A tyrosine in a surface loop is the most distinctive residue of this site on bacterial D,D-heptose 1,7-bisphosphate phosphatase. The site also includes lysines and glutamates on helices, and a second loop bearing an asparagine and an isoleucine. The binder is a nanobody, numbered sequentially along its chain rather than by an antibody scheme.

Target sequence: MMKKTIFLDRDGVISKYYPGDWTKKWKEFSFLPGVKDALEKLTRANYQIVIISNQAGVSKGLFGLKALRKITKRMKEELRKSGGRIKKVYYCPHQDEDNCSGRKPKVGLFKKAEKDLGYINFEQTFFVGDSEIDILAGKNIGTKTILVLTGKIKSKEETKNWQKQLDYVTTDLPSAVEIILNPPSS

Starting nanobody: QVQLVETGGGLVQAGGSLRLSCAASGNTFGIFKMGWYRQAPGKQRELVAAISSSEQTGYADSVQGRFTISRDNAKNAVYLQMNSLTPEDTAVYFCNARVLGASPYAGAKTYWGQGTQVTVSS

Computed backbone of the complex, before any changes:
Amino acid sequence: MMKKTIFLDRDGVISKYYPGDWTKKWKEFSFLPGVKDALEKLTRANYQIVIISNQAGVSKGLFGLKALRKITKRMKEELRKSGGRIKKVYYCPHQDEDNCSGRKPKVGLFKKAEKDLGYINFEQTFFVGDSEIDILAGKNIGTKTILVLTGKIKSKEETKNWQKQLDYVTTDLPSAVEIILNPPSS
Amino acid sequence: QVQLVETGGGLVQAGGSLRLSCAASGNTFGIFKMGWYRQAPGKQRELVAAISSSEQTGYADSVQGRFTISRDNAKNAVYLQMNSLTPEDTAVYFCNARVLGASPYAGAKTYWGQGTQVTVSS
């Protein structure tokens, strides 16, 4: 059997989103409500959880890769205490102007995940994100898409111009996990 | 556009083997995954096997250990070696190719072949 994979954005999905800013150190990182339990449920259901996140603050000089690795290590440690296990985390540190193939909505980091982790049936998996960029990335690589309203996008009305690209809209990651574990009849 | 041509289907006795081939032509540079699906009468089309451009392979549980997918990147071709066939493997087998969109805002596209019949007699 092919392994079950789920792709998640970090900011606005797992952790608090800062409009116009970045999480630059661990002190600024906060889990959103219910996220630890939601990731534990996915872990118990044998999903390998993969995070794909744009982190342009690095190339903008606002924080370094060492700080990003420290945030990531502590995030994973806290999730493990709750029974959640993150299989792999991929960051793109670049800005739009750098034309990096890994920066969402480009799909290079999804392809890297498949190279690193083995075959992934993108059509049978989800990407959960908080922004148009996330939804476009999921559609471009062929995942199902779930928008959560805990980050950059606060309401379904904000999706008017691109809502045809959405498969689901949910209030938060716990609600998205319920869809992933109990998908509606298509 | 991508065109896919399947060959190698036919009639075979249970326990036998077949080898399916699929050649891709046209604008093939964006292909990142090729695979085989099958559809039996009255059933939904289902994944059989797929292979990525980095040669990562995936198989349906019902064929694991009996079927092998491989690719020849120089020929833009994918092959399905089917061993230990049973009547339950009888279906139309379709090749597909998944192609990245032309821009970061375009979705992935899937192209299908016309299918080749595989019939396994008892």
């Amino acid at each position: 059997m092919m392994k079950k994979t789920i792709f998640l954005d970090r900011d606005g999905v797992i952790s608090k989103y800062y409009p116009g800013d970045w999480t630059k150190k661990w002190k600024e990182f906060s889990f959103l409500p219910g996220v630890k339990d939601a990731l534990e449920k996915l872990t118990r259901a044998n999903y390998q959880i993969v995070i794909i996140s744009n982190q342009a603050g690095v190339s903008k000089g606002l924080f370094g890769l060492k700080a990003l690795r420290k945030i990531t290590k502590r995030m994973k440690e806290e999730l493990r205490k709750s029974g959640g296990r993150i299989k792999k985390v991929y960051y793109c540190p670049h800005q739009d102007e750098d034309n990096c193939s890994g920066r969402k909505p480009k799909v290079g980091l999804f392809k890297k995940a498949e190279k690193d982790l083995g075959y992934i049936n993108f059509e049978q998996t989800f990407f959960v994100g908080d922004s148009e960029i996330d939804i476009l990335a999921g559609k471009n690589i062929g995942t199902k898409t779930i928008l959560v309203l805990t980050g950059k996008i606060k309401s379904k009305e904000e999706t008017k111009n691109w809502q045809k690209q959405l498969d689901y809209v949910t209030t938060d990651l716990p609600s998205a996990v319920e869809i992933i574990l109990n998908p509606p009849s298509s | 556009q991508v065109q896919l041509v399947e060959t190698g289907g036919g009639l075979v006795q249970a326990g036998g083997s077949l080898r399916l081939s699929c050649a891709a032509s046209g604008n093939t540079f964006g292909i990142f995954k090729m695979g085989w699906y099958r559809q039996a009468p009255g059933k939904q089309r289902e994944l059989v096997a797929a292979i990525s451009s980095s040669e990562q392979t995936g198989y349906a549980d019902s064929v694991q250990g009996r079927f092998t997918i491989s690719r020849d990147n120089a020929k833009n071709a994918v092959y399905l070696q089917m061993n230990s066939l049973t009547p339950e493997d009888t279906a139309v087998y379709f090749c597909n190719a998944r192609v990245l969109g032309a821009s970061p805002y375009a979705g992935a596209k899937t192209y299908w072949g016309q299918g080749t019949q595989v019939t396994v007699s008892s």

At the outset, the binder's K33 (CDR1), A50 and Q56 (both CDR2) gather around that tyrosine, target Y119. CDR3 reaches target V107, E123, L136 and K139, while the framework meets the target's N-terminus. Every structure and every change in binding described here comes from calculation, not from measurement.

The first trial, S52D, sends computed binding down. The CDR2 serine only grazes target E114, and the aspartate variant cannot be placed reliably on the target. Repulsion between neighbouring carboxylates is a plausible cause.

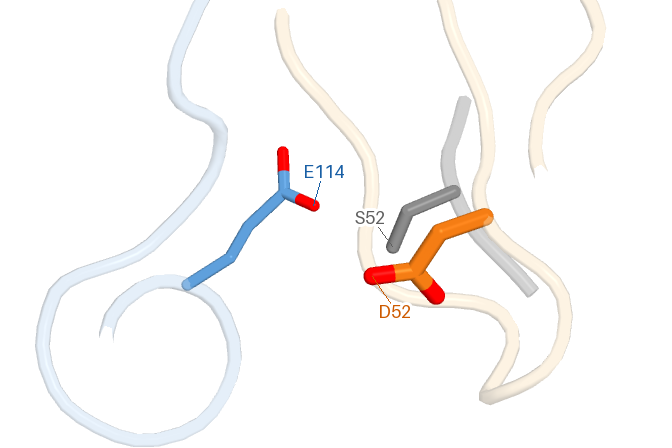
S52D beside target E114, with the old side chain in gray, the new one in orange and the target in blue. The close-ups each come from a single predicted structure, whose polar contacts are dashed; the description keeps to bonds found in a majority of the models.

With A108V, computed binding is essentially unchanged. The CDR3 alanine makes a backbone-to-backbone hydrogen bond with target K139, whereas valine instead rests against target I141 and G142, and binder L100 leaves target V107. Gains and losses appear to cancel, so the starting design stands.

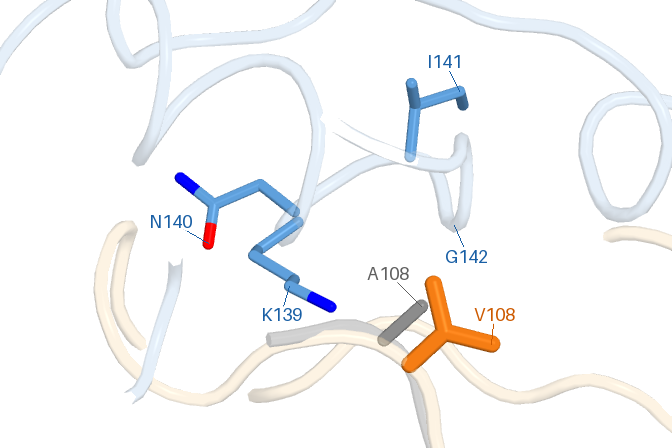
A108V with target K139, N140, I141 and G142.

Q56W+A106N takes computed binding sharply down. Beforehand, binder Q56 lies against target E114 and Y119, and binder A106 brushes target N140. Afterwards, no dependable pose emerges. Tryptophan may be too bulky here, but neither substitution can be blamed alone.

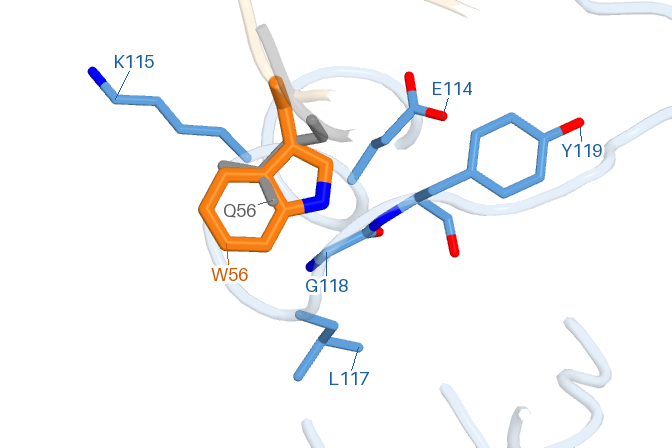
Q56W with target E114, K115, L117, G118 and Y119.

Computed binding goes up with L100I. In CDR3, isoleucine keeps leucine's contact with target V107 and adds target K111. Branching closer to the backbone may fit this helix better, since a lysine's long hydrocarbon stem also offers a packing surface. This becomes the best design so far.

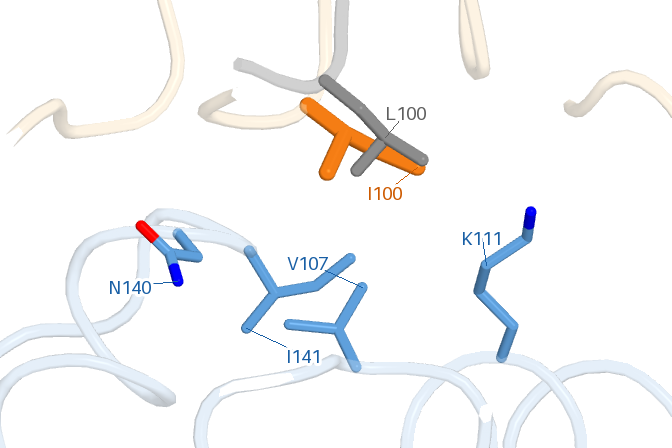
L100I with target V107, K111, N140 and I141.

On that background, P104G leaves computed binding level. The CDR3 proline only skims target L136, and glycine is similarly marginal against target L136 and N140. Binder Q56 gains packing and a hydrogen bond at target K115, and binder Y105 reaches target W162, without net benefit. Proline stays.

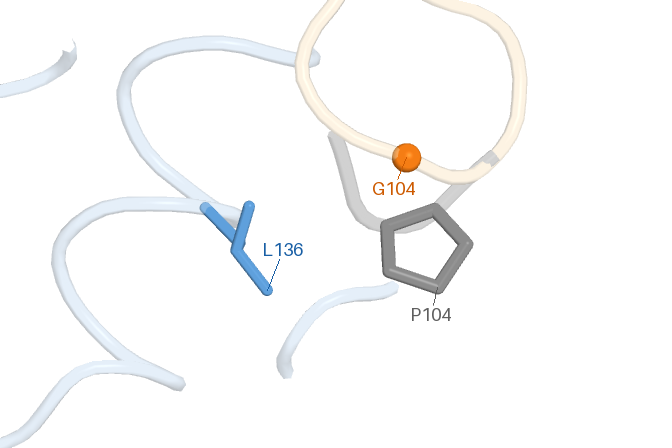
P104G beside target L136.

A108V is tried again, now alongside L100I, and computed binding holds steady. This time valine preserves the backbone bond to target K139 and extends alanine's contact with target I141 to N140 and G142. The added nonpolar surface seems to be worth little, and alanine is retained.

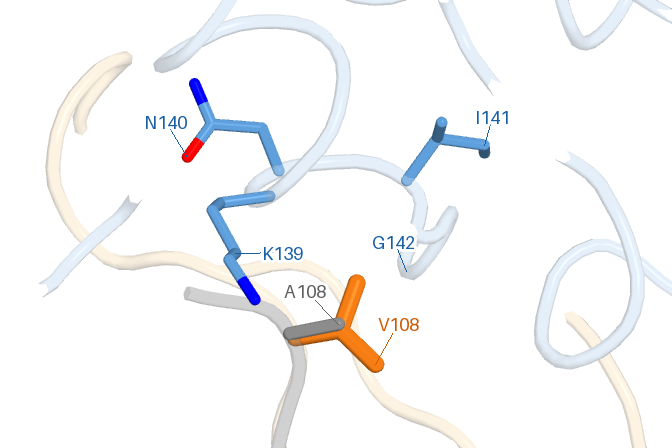
A108V with the target segment from K139 to G142.

Q56V moves computed binding up. Valine lies against target E114, G118 and Y119 just as glutamine does, so the contacts alone do not explain the gain. A compact nonpolar side chain may cover this patch at less cost than a flexible amide that must shed water. The best design so far now carries L100I+Q56V.

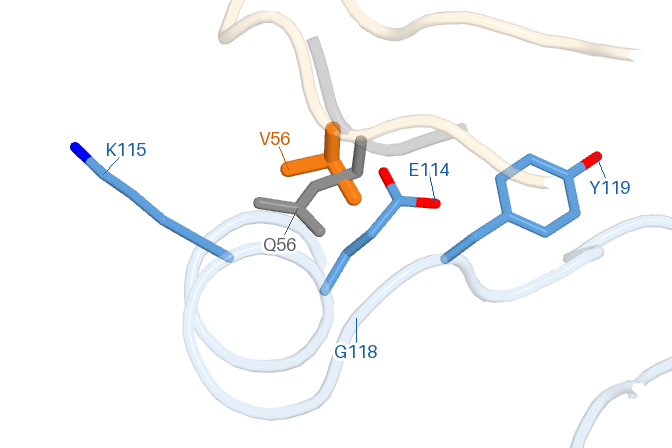
Q56V with target E114, K115, G118 and Y119.

After F32L, computed binding goes down steeply. The CDR1 phenylalanine spans target F122 and I141, but leucine reaches only I141. The smaller side chain probably cannot replace a broad ring lying against another aromatic residue, and the substitution is discarded.

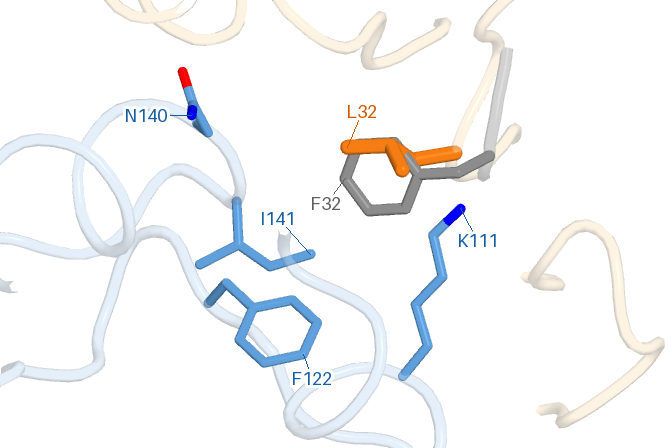
F32L with target K111, F122, N140 and I141.

The next trial, F32Y+S53D, brings computed binding up. Tyrosine keeps the ring's contacts with target F122 and I141 and adds a hydrogen bond to the I141 backbone. In CDR2, where S53 has no lasting partner, aspartate forms a salt bridge with target K111. Either or both could account for the gain, and both enter the best design so far.

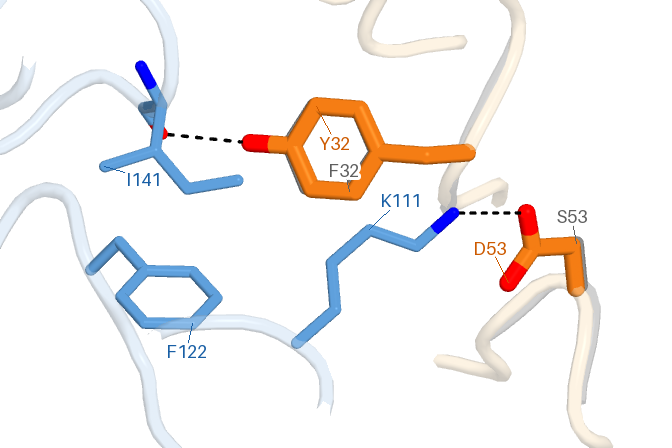
F32Y+S53D with target K111, F122 and I141.

Y105F makes no appreciable difference to computed binding. The CDR3 tyrosine hydrogen-bonds to target E132 and leans on L136, while phenylalanine, lacking the hydroxyl, holds no stable contact. The loop seems to compensate: the backbones of binder A102 and S103 bond to target N140, and S103 meets target L136. Tyrosine is kept.

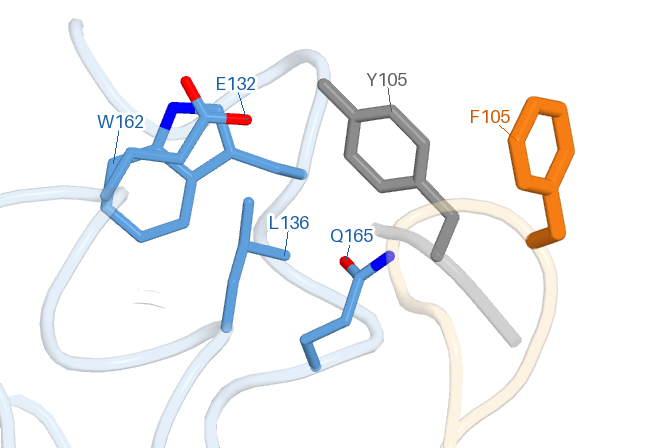
Y105F with target E132, L136, W162 and Q165.

Computed binding goes down with A108D. Alanine's backbone bond to target K139 disappears, and aspartate finds no steady partner despite that lysine's positive charge. Because valine is tolerated here, charge or polarity is a likelier problem than size. Alanine remains.

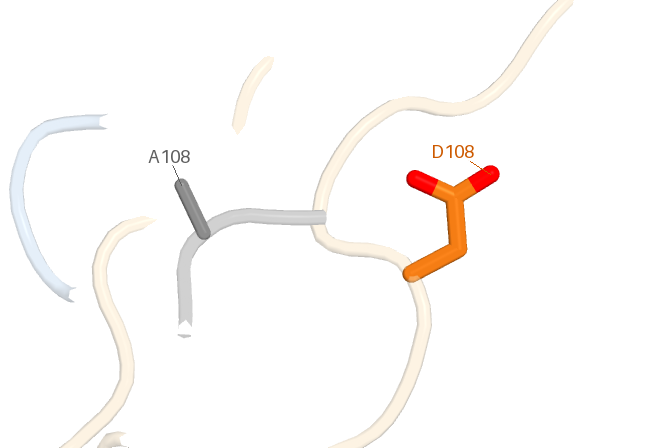
A108D, with the previous binder superimposed on the new pose.

K33R pushes computed binding up. Arginine preserves lysine's salt bridge with target E114 and its hydrogen bond to the target I120 backbone, but lies against target F122 instead of Y119. Its flat guanidinium group may suit this mixture of acidic and aromatic partners.

The surrounding contacts shift as well. Binder S52 takes up target Y119, binder I100 moves from target V107 to I141, and the binder S103 backbone bonds to target N140. Binder Y32 gives up both its packing and its hydrogen bond with target I141. The benefit may belong to this whole rearrangement, and K33R joins the best design so far.

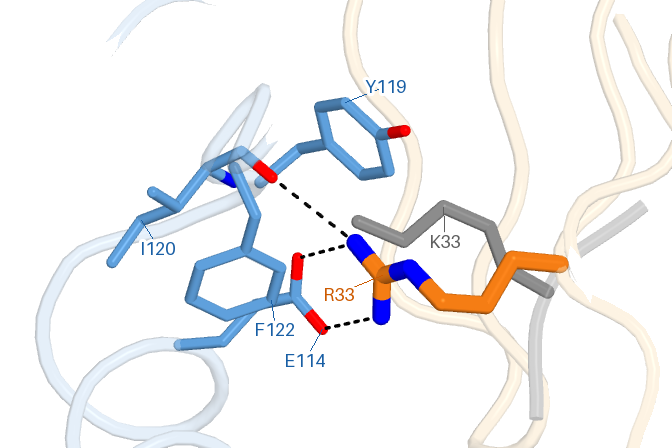
K33R with target E114, Y119, I120 and F122.

With S103Q, computed binding goes down. The serine's backbone hydrogen-bonds to target N140, which glutamine scarcely reaches. The longer side chain perhaps shifts this part of CDR3 out of position, and serine is retained.

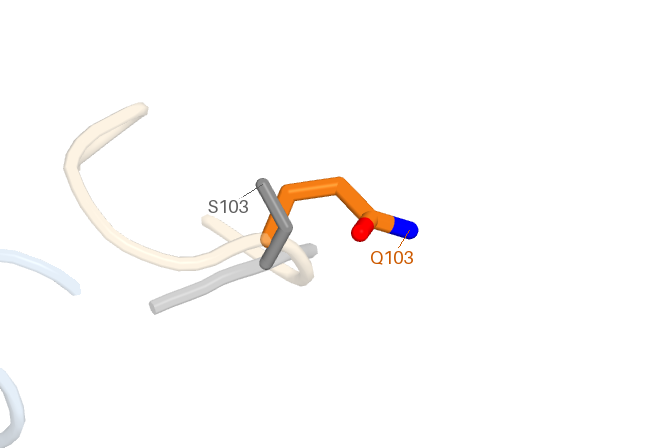
S103Q in the binder, shown without target residues.

G101W drives computed binding far down. Glycine bonds backbone to backbone with target N140, whereas tryptophan makes no persistent contact. The backbone bonds from binder S103 and G107 to the same asparagine also vanish. Glycine's small size or conformational freedom probably lets the loop close around target N140, and it stays.

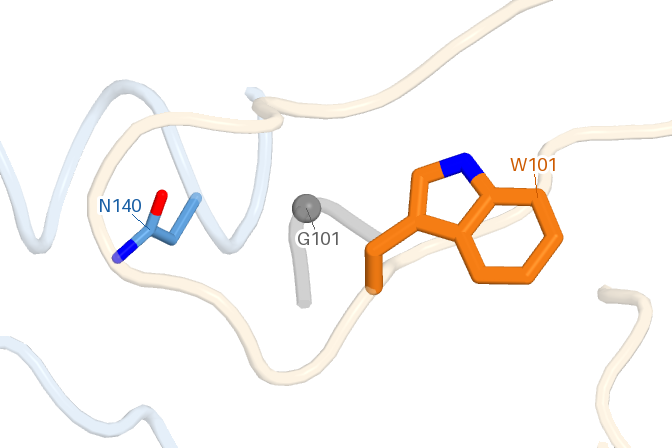
G101W beside target N140.

For A50Q, computed binding goes down by a wide margin. Glutamine keeps alanine's packing against target Y119 and even adds a hydrogen bond to it. Elsewhere, binder Y32 gains contact with target F122 and binder I100 returns from target I141 to V107, but binder L47 loses target M2 and binder S52 loses target Y119. The larger residue may wedge the surfaces out of register, at a cost the new bond cannot repay.

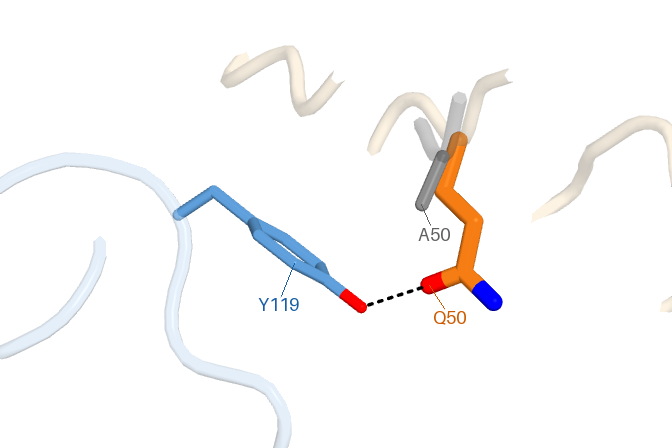
A50Q beside target Y119.

The best design overall is therefore F32Y+K33R+S53D+Q56V+L100I. Its computed binding is far above that of the starting nanobody, and its interface is predicted with confidence.

Final sequence: QVQLVETGGGLVQAGGSLRLSCAASGNTFGIYRMGWYRQAPGKQRELVAAISDSEVTGYADSVQGRFTISRDNAKNAVYLQMNSLTPEDTAVYFCNARVIGASPYAGAKTYWGQGTQVTVSS

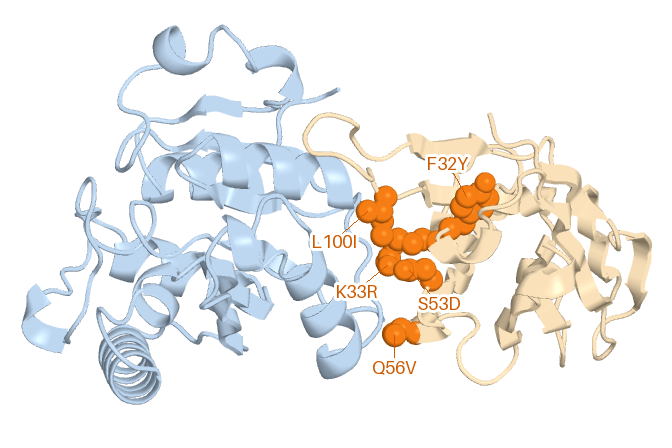
The whole final complex, with the target in pale blue, the binder in pale orange and the side chains that differ from the start as orange spheres.

Against this target, the predictions favor a binder that engages both loops. Around target E114, Y119 and F122, they prefer arginine at binder position 33, a small alanine at 50 and a compact valine at 56. Isoleucine is preferred to leucine at 100, and an aromatic ring to leucine at 32, although that ring's contacts fade once R33 is present. Aspartate at 53, facing target K111, is favored as part of a pair with Y32. At target K139 and N140, the modelled grip comes mainly from the CDR3 backbone, which is well served by glycine at 101, serine at 103 and a small uncharged residue at 108. The salt bridge from binder R98 to target E123 is present at both start and finish but is untested, while the substitutions tried at 104 and 105 matter little.

The predictions disfavor acidic side chains at binder positions 52 and 108 and added bulk at 50, 101 and 103, even where a larger residue offers a new hydrogen bond.